User: How can a small helical protein hold on to a site that mixes aromatic rings, exposed backbone and charged side chains? The target is a bacterial phosphoribosyltransferase domain-containing protein, and the binder has 68 residues.

Target: MEPFTDRTEAGRRLAQTLTDLAGRADVILLALPRGGVPVGLELARALRVPLDLMLVRKLGVPGHEELAMGAVTARARVLNDSVLASCGISEAALEEETRAEQQELQRRSRRYRGDRPPPALAGKTVVLVDDGIATGATMEAAARAVRAEKPAELILAVPVAPPDALQRFTPLVDRMECLLAPQAFWAIGAWYRDFSQLTDEEVLEQMQEAERISGHSDE

Starting binder: SQAKAEEIARKVREYVAEMEAGSPLDVDELMTFVRFWIRHYEEEGNYDIAGQLKELLAAAEEVRRARQ

This is the structural model for those sequences.
């Protein structure tokens, strides 16, 4: 399996696995910023369905930020009770981490969506999109947060991820699409010839372009 | 960038060493990956990194041969 040239190529190829979703009124794509946005844009182009941002923060375990005791979105907090129990997390520590991550979430939300509310997900087919999965902690947080909003179907779509990460998502999502699942994974960026960082401005420009594709122009 | 090129070469070296020590990693998968980056770095004129990757490709070929 060969690396992708860039996120645009990866997104175009990923879209070919999702053609059954084309033109459906009940489908929404949610891209994890920032790297998921160019992939999500190509899905929106090919499928003619709406694209929005998935704004989520994981709740890290104090002193062990690589572990997650839950997730926060604009609408909800979702907890991982097994992590909370096994790590002995106090209610005070959980609330402190929650407050810190909610503040950062608000800052990010203001930058990317201003005062616009997050999209309604209940009853929809939701497609979570990123440029890849490495450890999967942020995508797991996203999947759990979306599941709590009662979608009709939750689909995970990424161009590249290690097999072990994909297996962890089997019980969390209804469907997975992944183009490359290398055993010798290393890092997402190793699977892209061009893996430049996106700016916030590029994210906003691409989200505006996706809106033009799926909806009525404001012009 | 040069930093990414050096990191790729370093990581490939680690995988080859793991395979030489008996790791069940897919050697053909690694060789395809390495050939892609050899082409890329030759096109960019980064002949030092491309050369290192060519040596590592040859080592991976020896692992494949030994497994046959």
């Amino acid at each position: 399996m060969e690396p992708f040239t860039d996120r645009t190529e990866a997104g175009r190829r990923l879209a070919q696995t999702l053609t059954d979703l084309a033109g459906r009124a009940d489908v929404i794509l949610l891209a994890l910023p920032r790297g998921g946005v160019p992939v999500g844009l190509e899905l929106a182009r090919a499928l003619r369905v709406p694209l929005d941002l998935m704004l989520v923060r994981k709740l890290g375990v104090p002193g062990h930020e690589e572990l997650a005791m839950g997730a926060v979105t604009a609408r909800a907090r979702v907890l991982n009770d097994s992590v909370l129990a096994s790590c002995g997390i106090s209610e005070a520590a959980l609330e402190e981490e929650t407050r810190a991550e909610q503040q950062e979430l608000q800052r990010r939300s203001r930058r990317y969506r201003g005062d616009r509310p997050p999209p309604a997900l209940a009853g929809k087919t939701v497609v979570l999109v990123d440029d890849g999965i490495a450890t999967g902690a942020t995508m797991e947080a996203a999947a759990r947060a979306v599941r709590a909003e009662k979608p009709a179907e939750l689909i995970l779509a990424v161009p590249v991820a290690p097999p072990d990460a994909l297996q962890r998502f089997t019980p969390l999502v209804d469907r997975m699409e992944c183009l490359l699942a290398p055993q010798a994974f290393w890092a997402i960026g190793a699977w892209y010839r061009d893996f430049s960082q996106l700016t916030d401005e590029e994210v906003l420009e691409q989200m505006q372009e996706a809106e033009r594709i799926s909806g009525h122009s404001d012009e | 960038s040069q930093a990414k090129a050096e990191e790729i070469a370093r990581k490939v070296r680690e995988y080859v060493a793991e395979m030489e020590a008996g790791s069940p990693l897919d050697v053909d998968e690694l060789m395809t990956f390495v050939r892609f980056w050899i082409r890329h770095y030759e096109e960019e004129g980064n002949y030092d990194i491309a050369g290192q990757l060519k040596e590592l490709l040859a080592a991976a070929e020896e692992v494949r041969r030994a497994r046959q």

Reply: It has to cover nonpolar surface while giving polar groups partners to replace water. All structures and binding outcomes here come from computation, not measurement.

The binder's first helix lays Glu7, Ile8, Lys11 and Tyr15 against target Trp186. Its second helix brings Glu29 to the target backbone, Phe33, Phe36 and Trp37 to the surface around target Pro3 and Ala190 to Arg193, and Arg39 and Glu43 to opposite charges. Each trial changes the template, the best binder so far, and is compared with it.

User: What do p.Lys11Trp and p.Trp37Val do?

Reply: They rank far lower, with no reliable placement on the target. Binder Lys11 lies against target Trp186, while binder Trp37 covers target Tyr192 and Arg193 and hydrogen-bonds to the Ala190 backbone. Valine lacks that reach and ring NH, though either change could be responsible.

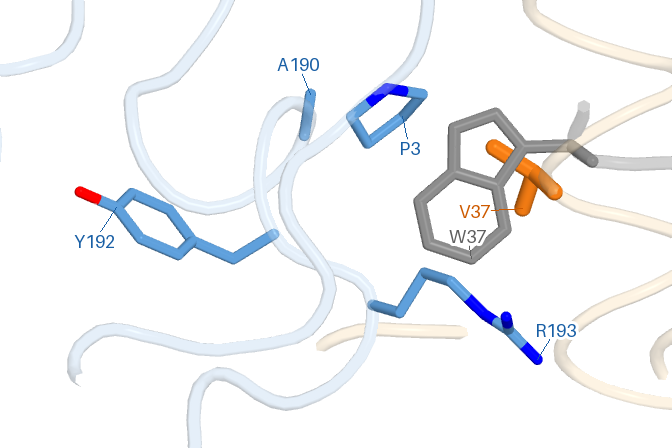
Binder p.Trp37Val near target Ala190, Tyr192 and Arg193, with the old side chain gray, the new one orange and target residues blue. Here and below, any dashes link polar atoms that lie close in one sampled model; the text goes by what most predictions agree on, which may be fewer bonds.

User: And p.Lys11Arg with p.His40Phe?

Reply: The pair is predicted to weaken binding greatly, leaving the pose uncertain. Arginine keeps the charge of Lys11, but phenylalanine cannot reproduce the hydrogen bond from binder His40 to target Arg193. That is a plausible cost, although it is not isolated.

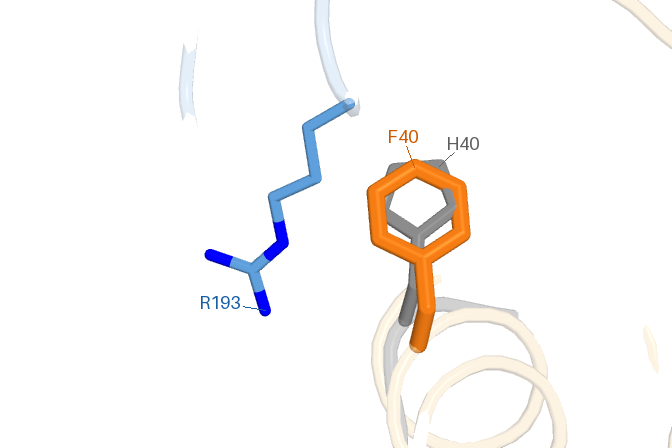
Binder p.His40Phe beside target Arg193.

User: What about p.Phe33Leu and p.Phe36Tyr?

Reply: This variant ranks much lower and has no dependable pose. In the template, Phe33 meets target Pro3, Ala190 and Trp191, and Phe36 meets target Glu2, Pro3 and Arg193. Losing a flat ring or adding a hydroxyl might spoil that fit.

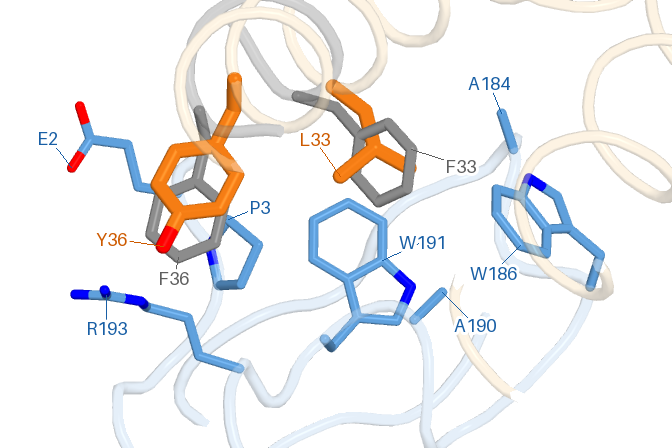
Binder p.Phe33Leu and p.Phe36Tyr near target Pro3, Trp191 and Arg193.

User: How does p.Tyr15Leu fare?

Reply: It ranks about level, so the template stays. Leucine still contacts target Ala184 and Trp186 but gives up tyrosine's hydrogen bond to the Trp186 backbone. Nonpolar contact appears sufficient in this setting.

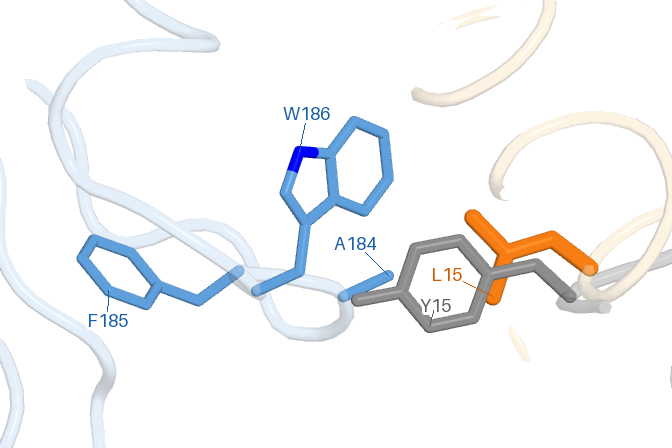
Binder p.Tyr15Leu beside target Ala184 and Trp186.

User: What happens with p.Pro24Gly in the binder's loop?

Reply: It is predicted to impair binding. Pro24 has no stable target contact, and glycine only grazes target Gln183. Meanwhile, binder Tyr15 loses target Trp186 and binder Leu25 loses Gln183. Proline's rigidity may help position those residues.

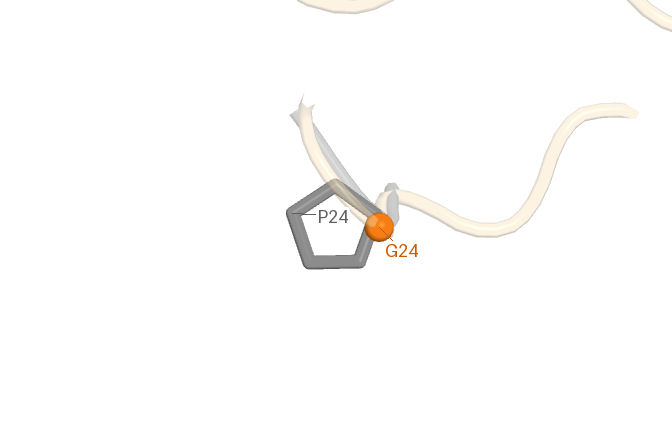
Binder p.Pro24Gly, with no target residue close enough to draw.

User: And p.Tyr15Phe with p.Asp48Glu?

Reply: Together they are predicted to improve binding, and both enter the template. Phe15 keeps contact with target Ala184 and Trp186 without the hydrogen bond, and binder Asp26 gains a backbone hydrogen bond to target Gln183. Position 48, in the third helix, has no stable target contact either way. Neither change can take sole credit.

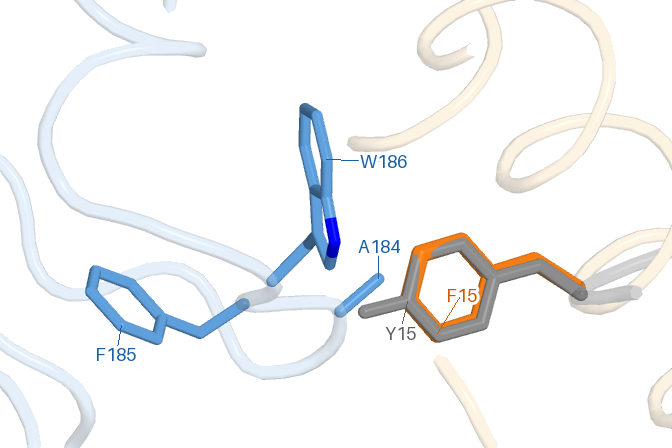
Binder p.Tyr15Phe beside target Ala184, Phe185 and Trp186.

User: What follows from p.Glu7Lys and p.Phe33Leu?

Reply: The design ranks far lower, and its placement is unresolved. Lysine reverses the charge of binder Glu7, which here only brushes target Trp186. Leucine again removes the ring facing target Pro3 and Trp191, making it a suspect.

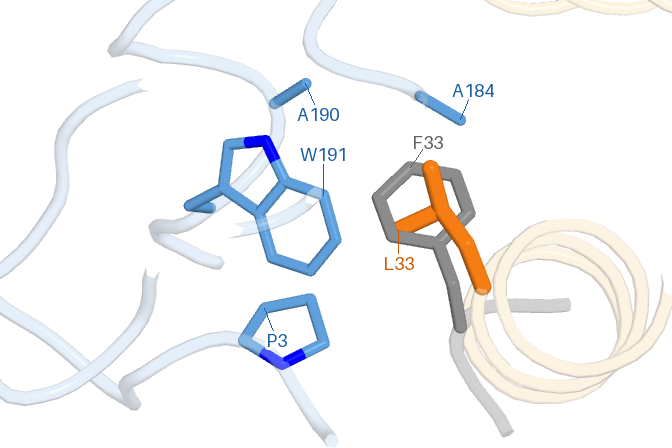
Binder p.Phe33Leu near target Pro3, Ala190 and Trp191.

User: How about p.Asp26Gly and p.Glu29Tyr?

Reply: They are predicted to impair binding severely, with no trustworthy pose. Binder Glu29 rests against target Pro182 and hydrogen-bonds to the backbone of Gln183 and Ala184. Tyrosine is a bulky substitute for a carboxylate, and glycine may loosen the loop where Asp26 bonds to Gln183.

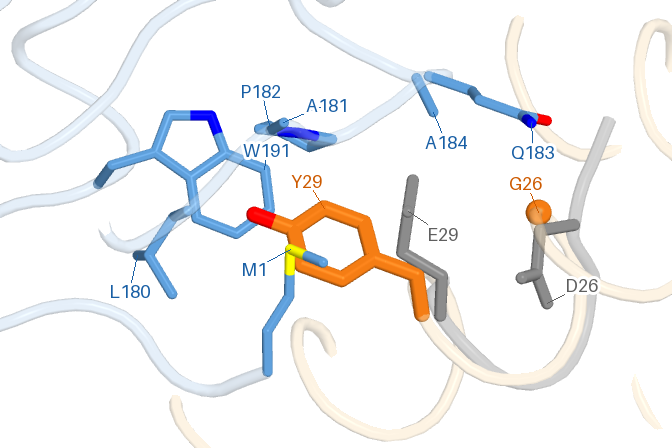
Binder p.Glu29Tyr and p.Asp26Gly, overlaid on the earlier pose near target Pro182, Gln183 and Ala184.

User: What do p.Phe15Leu and p.Phe36Trp do?

Reply: They rank much lower. Trp36 keeps the old contacts and adds target Phe4, and binder Ile8 gains target Ala190. However, Leu15 loses target Trp186, and binder Leu25 and Asp26 both lose target Gln183. Since Leu15 is tolerated in the starting design, the larger ring may be shifting the binder, but that is an inference.

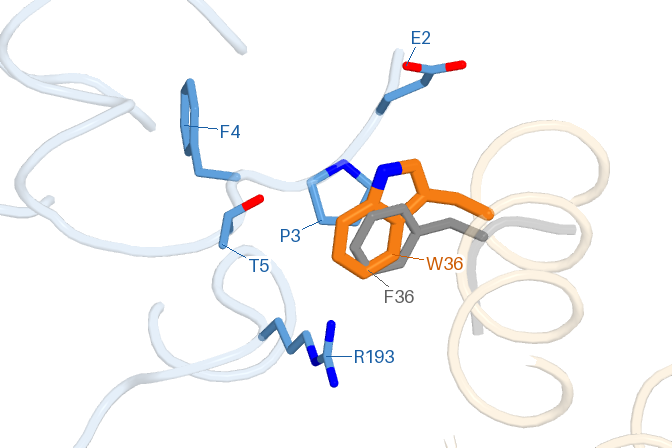
Binder p.Phe36Trp near target Glu2, Pro3, Phe4 and Arg193.

User: And p.Leu25Glu with p.Glu29Lys?

Reply: Binding is predicted to weaken sharply, and no clear pose emerges. A charge replaces the nonpolar contact of binder Leu25 with target Gln183. Lysine at 29 also cannot accept hydrogen bonds from the target backbone as glutamate can. Either could matter.

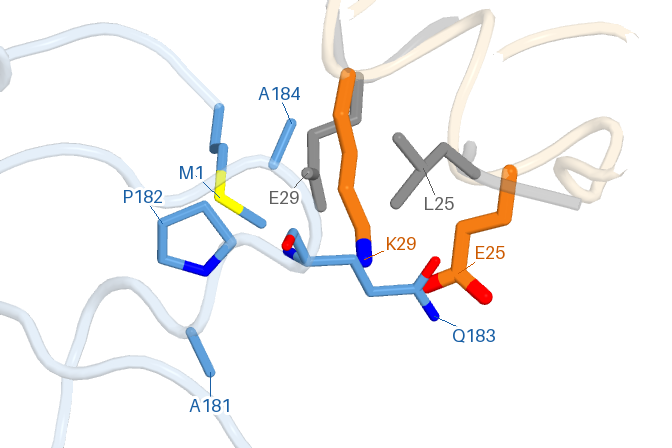
Binder p.Glu29Lys and p.Leu25Glu, overlaid on the earlier pose near target Pro182, Gln183 and Ala184.

User: What about p.Leu25Ser alone?

Reply: It ranks far lower, without a reliable pose. Small, polar serine replaces the leucine lying against target Gln183. This suggests that position 25 needs nonpolar bulk, for contact or for shaping the binder's loop.

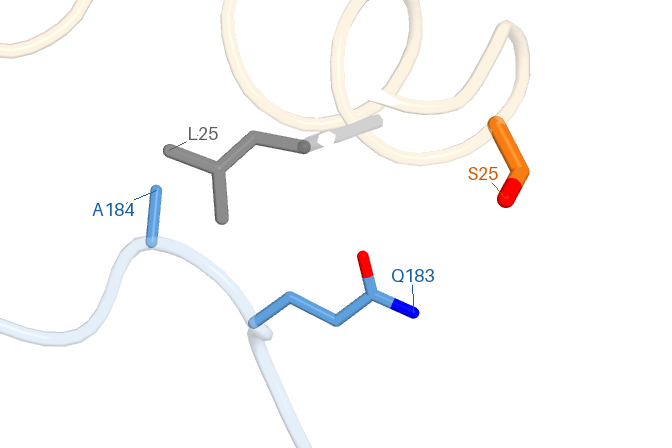
Binder p.Leu25Ser, overlaid on the earlier pose near target Gln183 and Ala184.

User: How do p.Phe33Leu and p.Glu43Ser fare?

Reply: These are predicted to impair binding heavily, leaving the placement in doubt. Serine cannot form the salt bridge from binder Glu43 to target Arg193. Every variant with Leu33 ranks far lower, which implicates the missing ring, although each carries a second change.

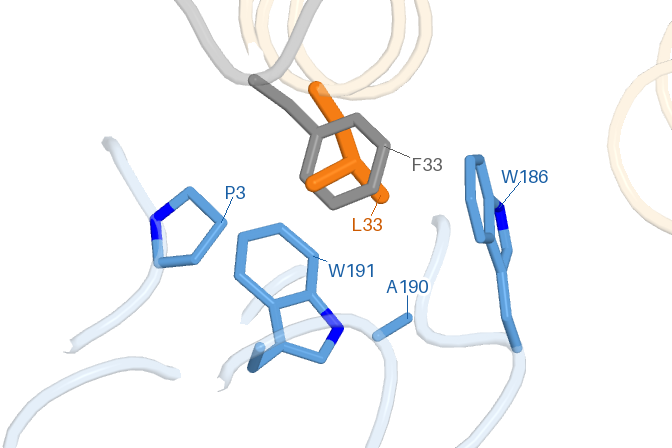
Binder p.Phe33Leu near target Pro3, Trp186, Ala190 and Trp191.

User: What happens with p.Phe15Met and p.Phe36Leu?

Reply: The result ranks much lower and has no settled pose. The binder loses one ring against target Trp186 and another against target Pro3 and Arg193. Both replacements are nonpolar, so shape may matter beyond greasiness.

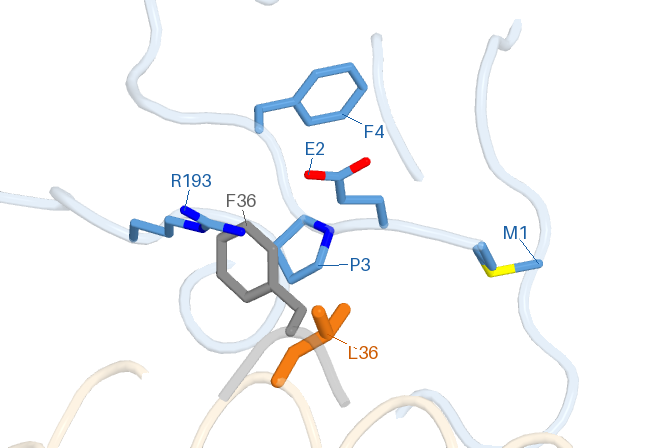
Binder p.Phe36Leu near target Glu2, Pro3 and Arg193.

User: And p.Glu20Gln?

Reply: It is predicted to strengthen binding and joins the template. It removes a negative charge from the binder's first helix, but neither side chain has a stable target contact, so the contacts do not explain the gain.

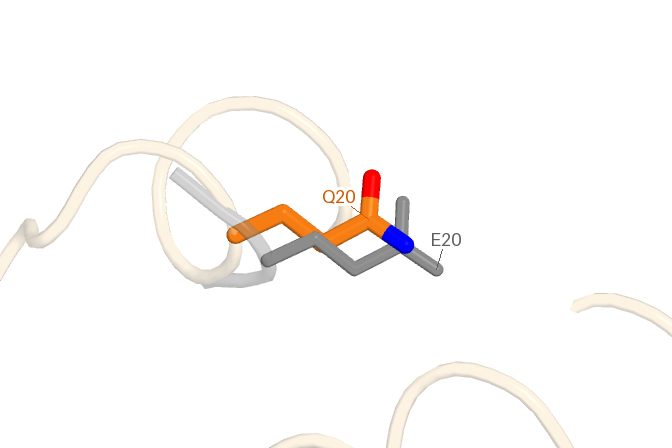
Binder p.Glu20Gln, with no target residue close enough to draw.

User: What do p.Pro24Gly and p.Val63Ile do?

Reply: They rank far lower. Position 24 grazes target Gln183 before and after, and position 63 makes no stable target contact. Binder Glu7 trades the hydrogen bond it now has to target Trp186 for simple contact, and binder Phe33 loses its contact with that residue. As with Gly24 alone, a looser loop may disturb the fit elsewhere.

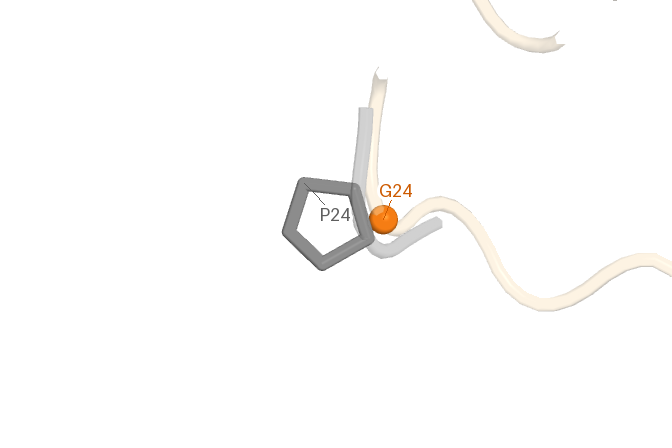
Binder p.Pro24Gly, with no target residue near enough to show.

User: How about p.Leu25Ile with p.Val63Ile?

Reply: This pair ranks higher, and both changes carry forward. Ile25 stays nonpolar but only skims target Gln183 and Ala184, while Ile63 has no stable target contact. The contacts offer no clear explanation or way to divide the credit. The result does point toward Gly24 as the problem in the previous trial.

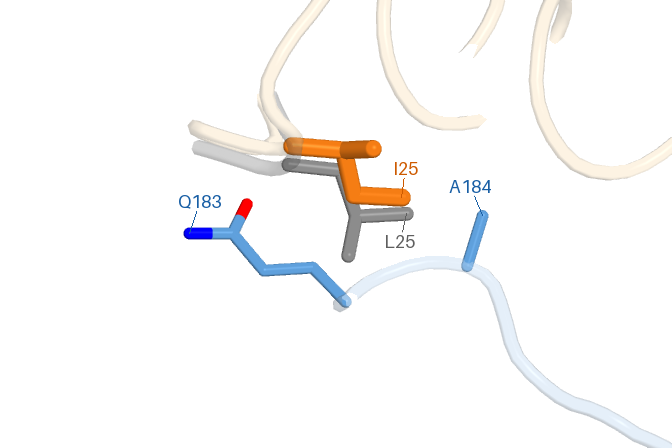
Binder p.Leu25Ile beside target Gln183 and Ala184.

User: What does p.Phe15Tyr do?

Reply: It is predicted to weaken binding greatly. Tyrosine keeps target Ala184 and hydrogen-bonds to the target's Phe185 backbone, but loses Trp186, and binder Glu7 loses its hydrogen bond to Trp186 too. In this template, the hydroxyl seems to draw the ring out of place.

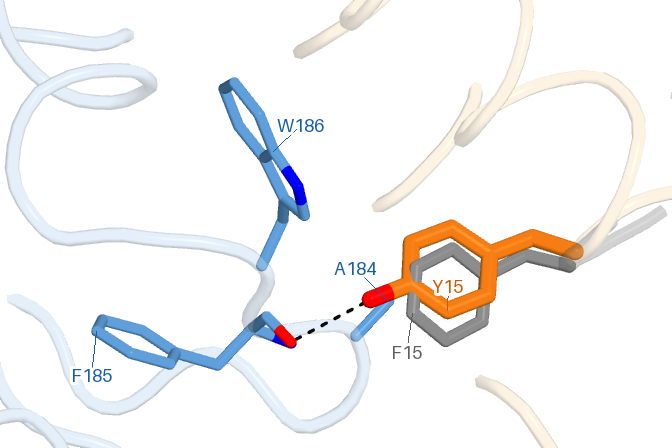
Binder p.Phe15Tyr beside target Ala184, Phe185 and Trp186.

User: And p.Phe15Lys with p.Glu29Met?

Reply: They rank much lower. Lys15 still contacts target Ala184 and Trp186, and Met29 still meets target Pro182. However, position 29's hydrogen bonds to the target backbone disappear, as does binder Glu7's bond to target Trp186. Contact alone apparently does not compensate, though the two changes cannot be separated.

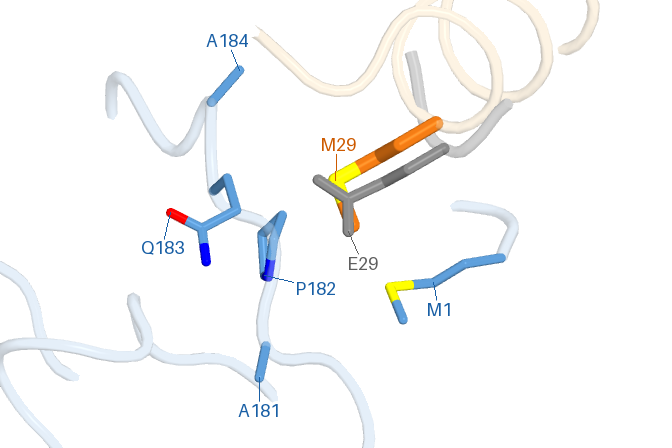
Binder p.Glu29Met near target Pro182, Gln183 and Ala184.

User: Which design ranks highest overall?

Reply: The template carrying p.Tyr15Phe, p.Glu20Gln, p.Leu25Ile, p.Asp48Glu and p.Val63Ile ranks far higher than the start, and its predicted interface is confident.

Final binder: SQAKAEEIARKVREFVAEMQAGSPIDVDELMTFVRFWIRHYEEEGNYEIAGQLKELLAAAEEIRRARQ

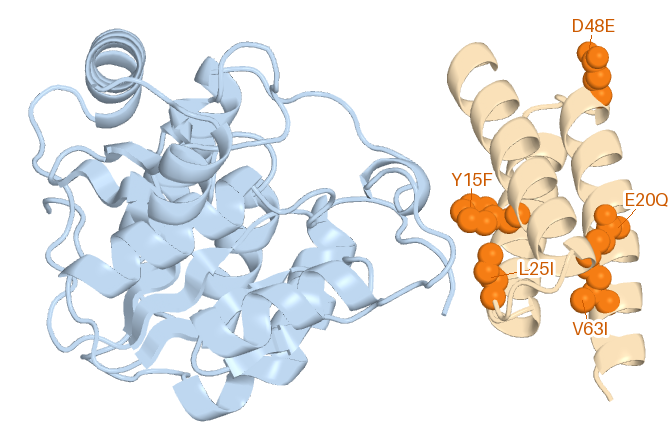
The final complex, with the target pale blue, the binder pale orange and side chains that differ from the start as orange spheres.

User: What does this target want from a binder?

Reply: The predictions favor covering target Trp186 with binder Phe15 and Lys11, with a hydrogen bond from Glu7. They favor binder rings Phe33, Phe36 and Trp37 across target Pro3 and Ala190 to Arg193. The favored design also satisfies the target backbone through binder Lys4, Asp26, Glu29 and Trp37, pairs binder Arg39 with target Glu2, and offers binder His40 and Glu43 to target Arg193. Much of this rests on paired changes or modelled contacts alone.

The binder's loop does best with proline at 24 and a branched nonpolar side chain at 25. Single changes argue against Gly24, Ser25 and, in the final template, Tyr15. Paired changes caution against resizing the second helix's rings or removing the carboxylate at 29, even when the replacement still touches the target.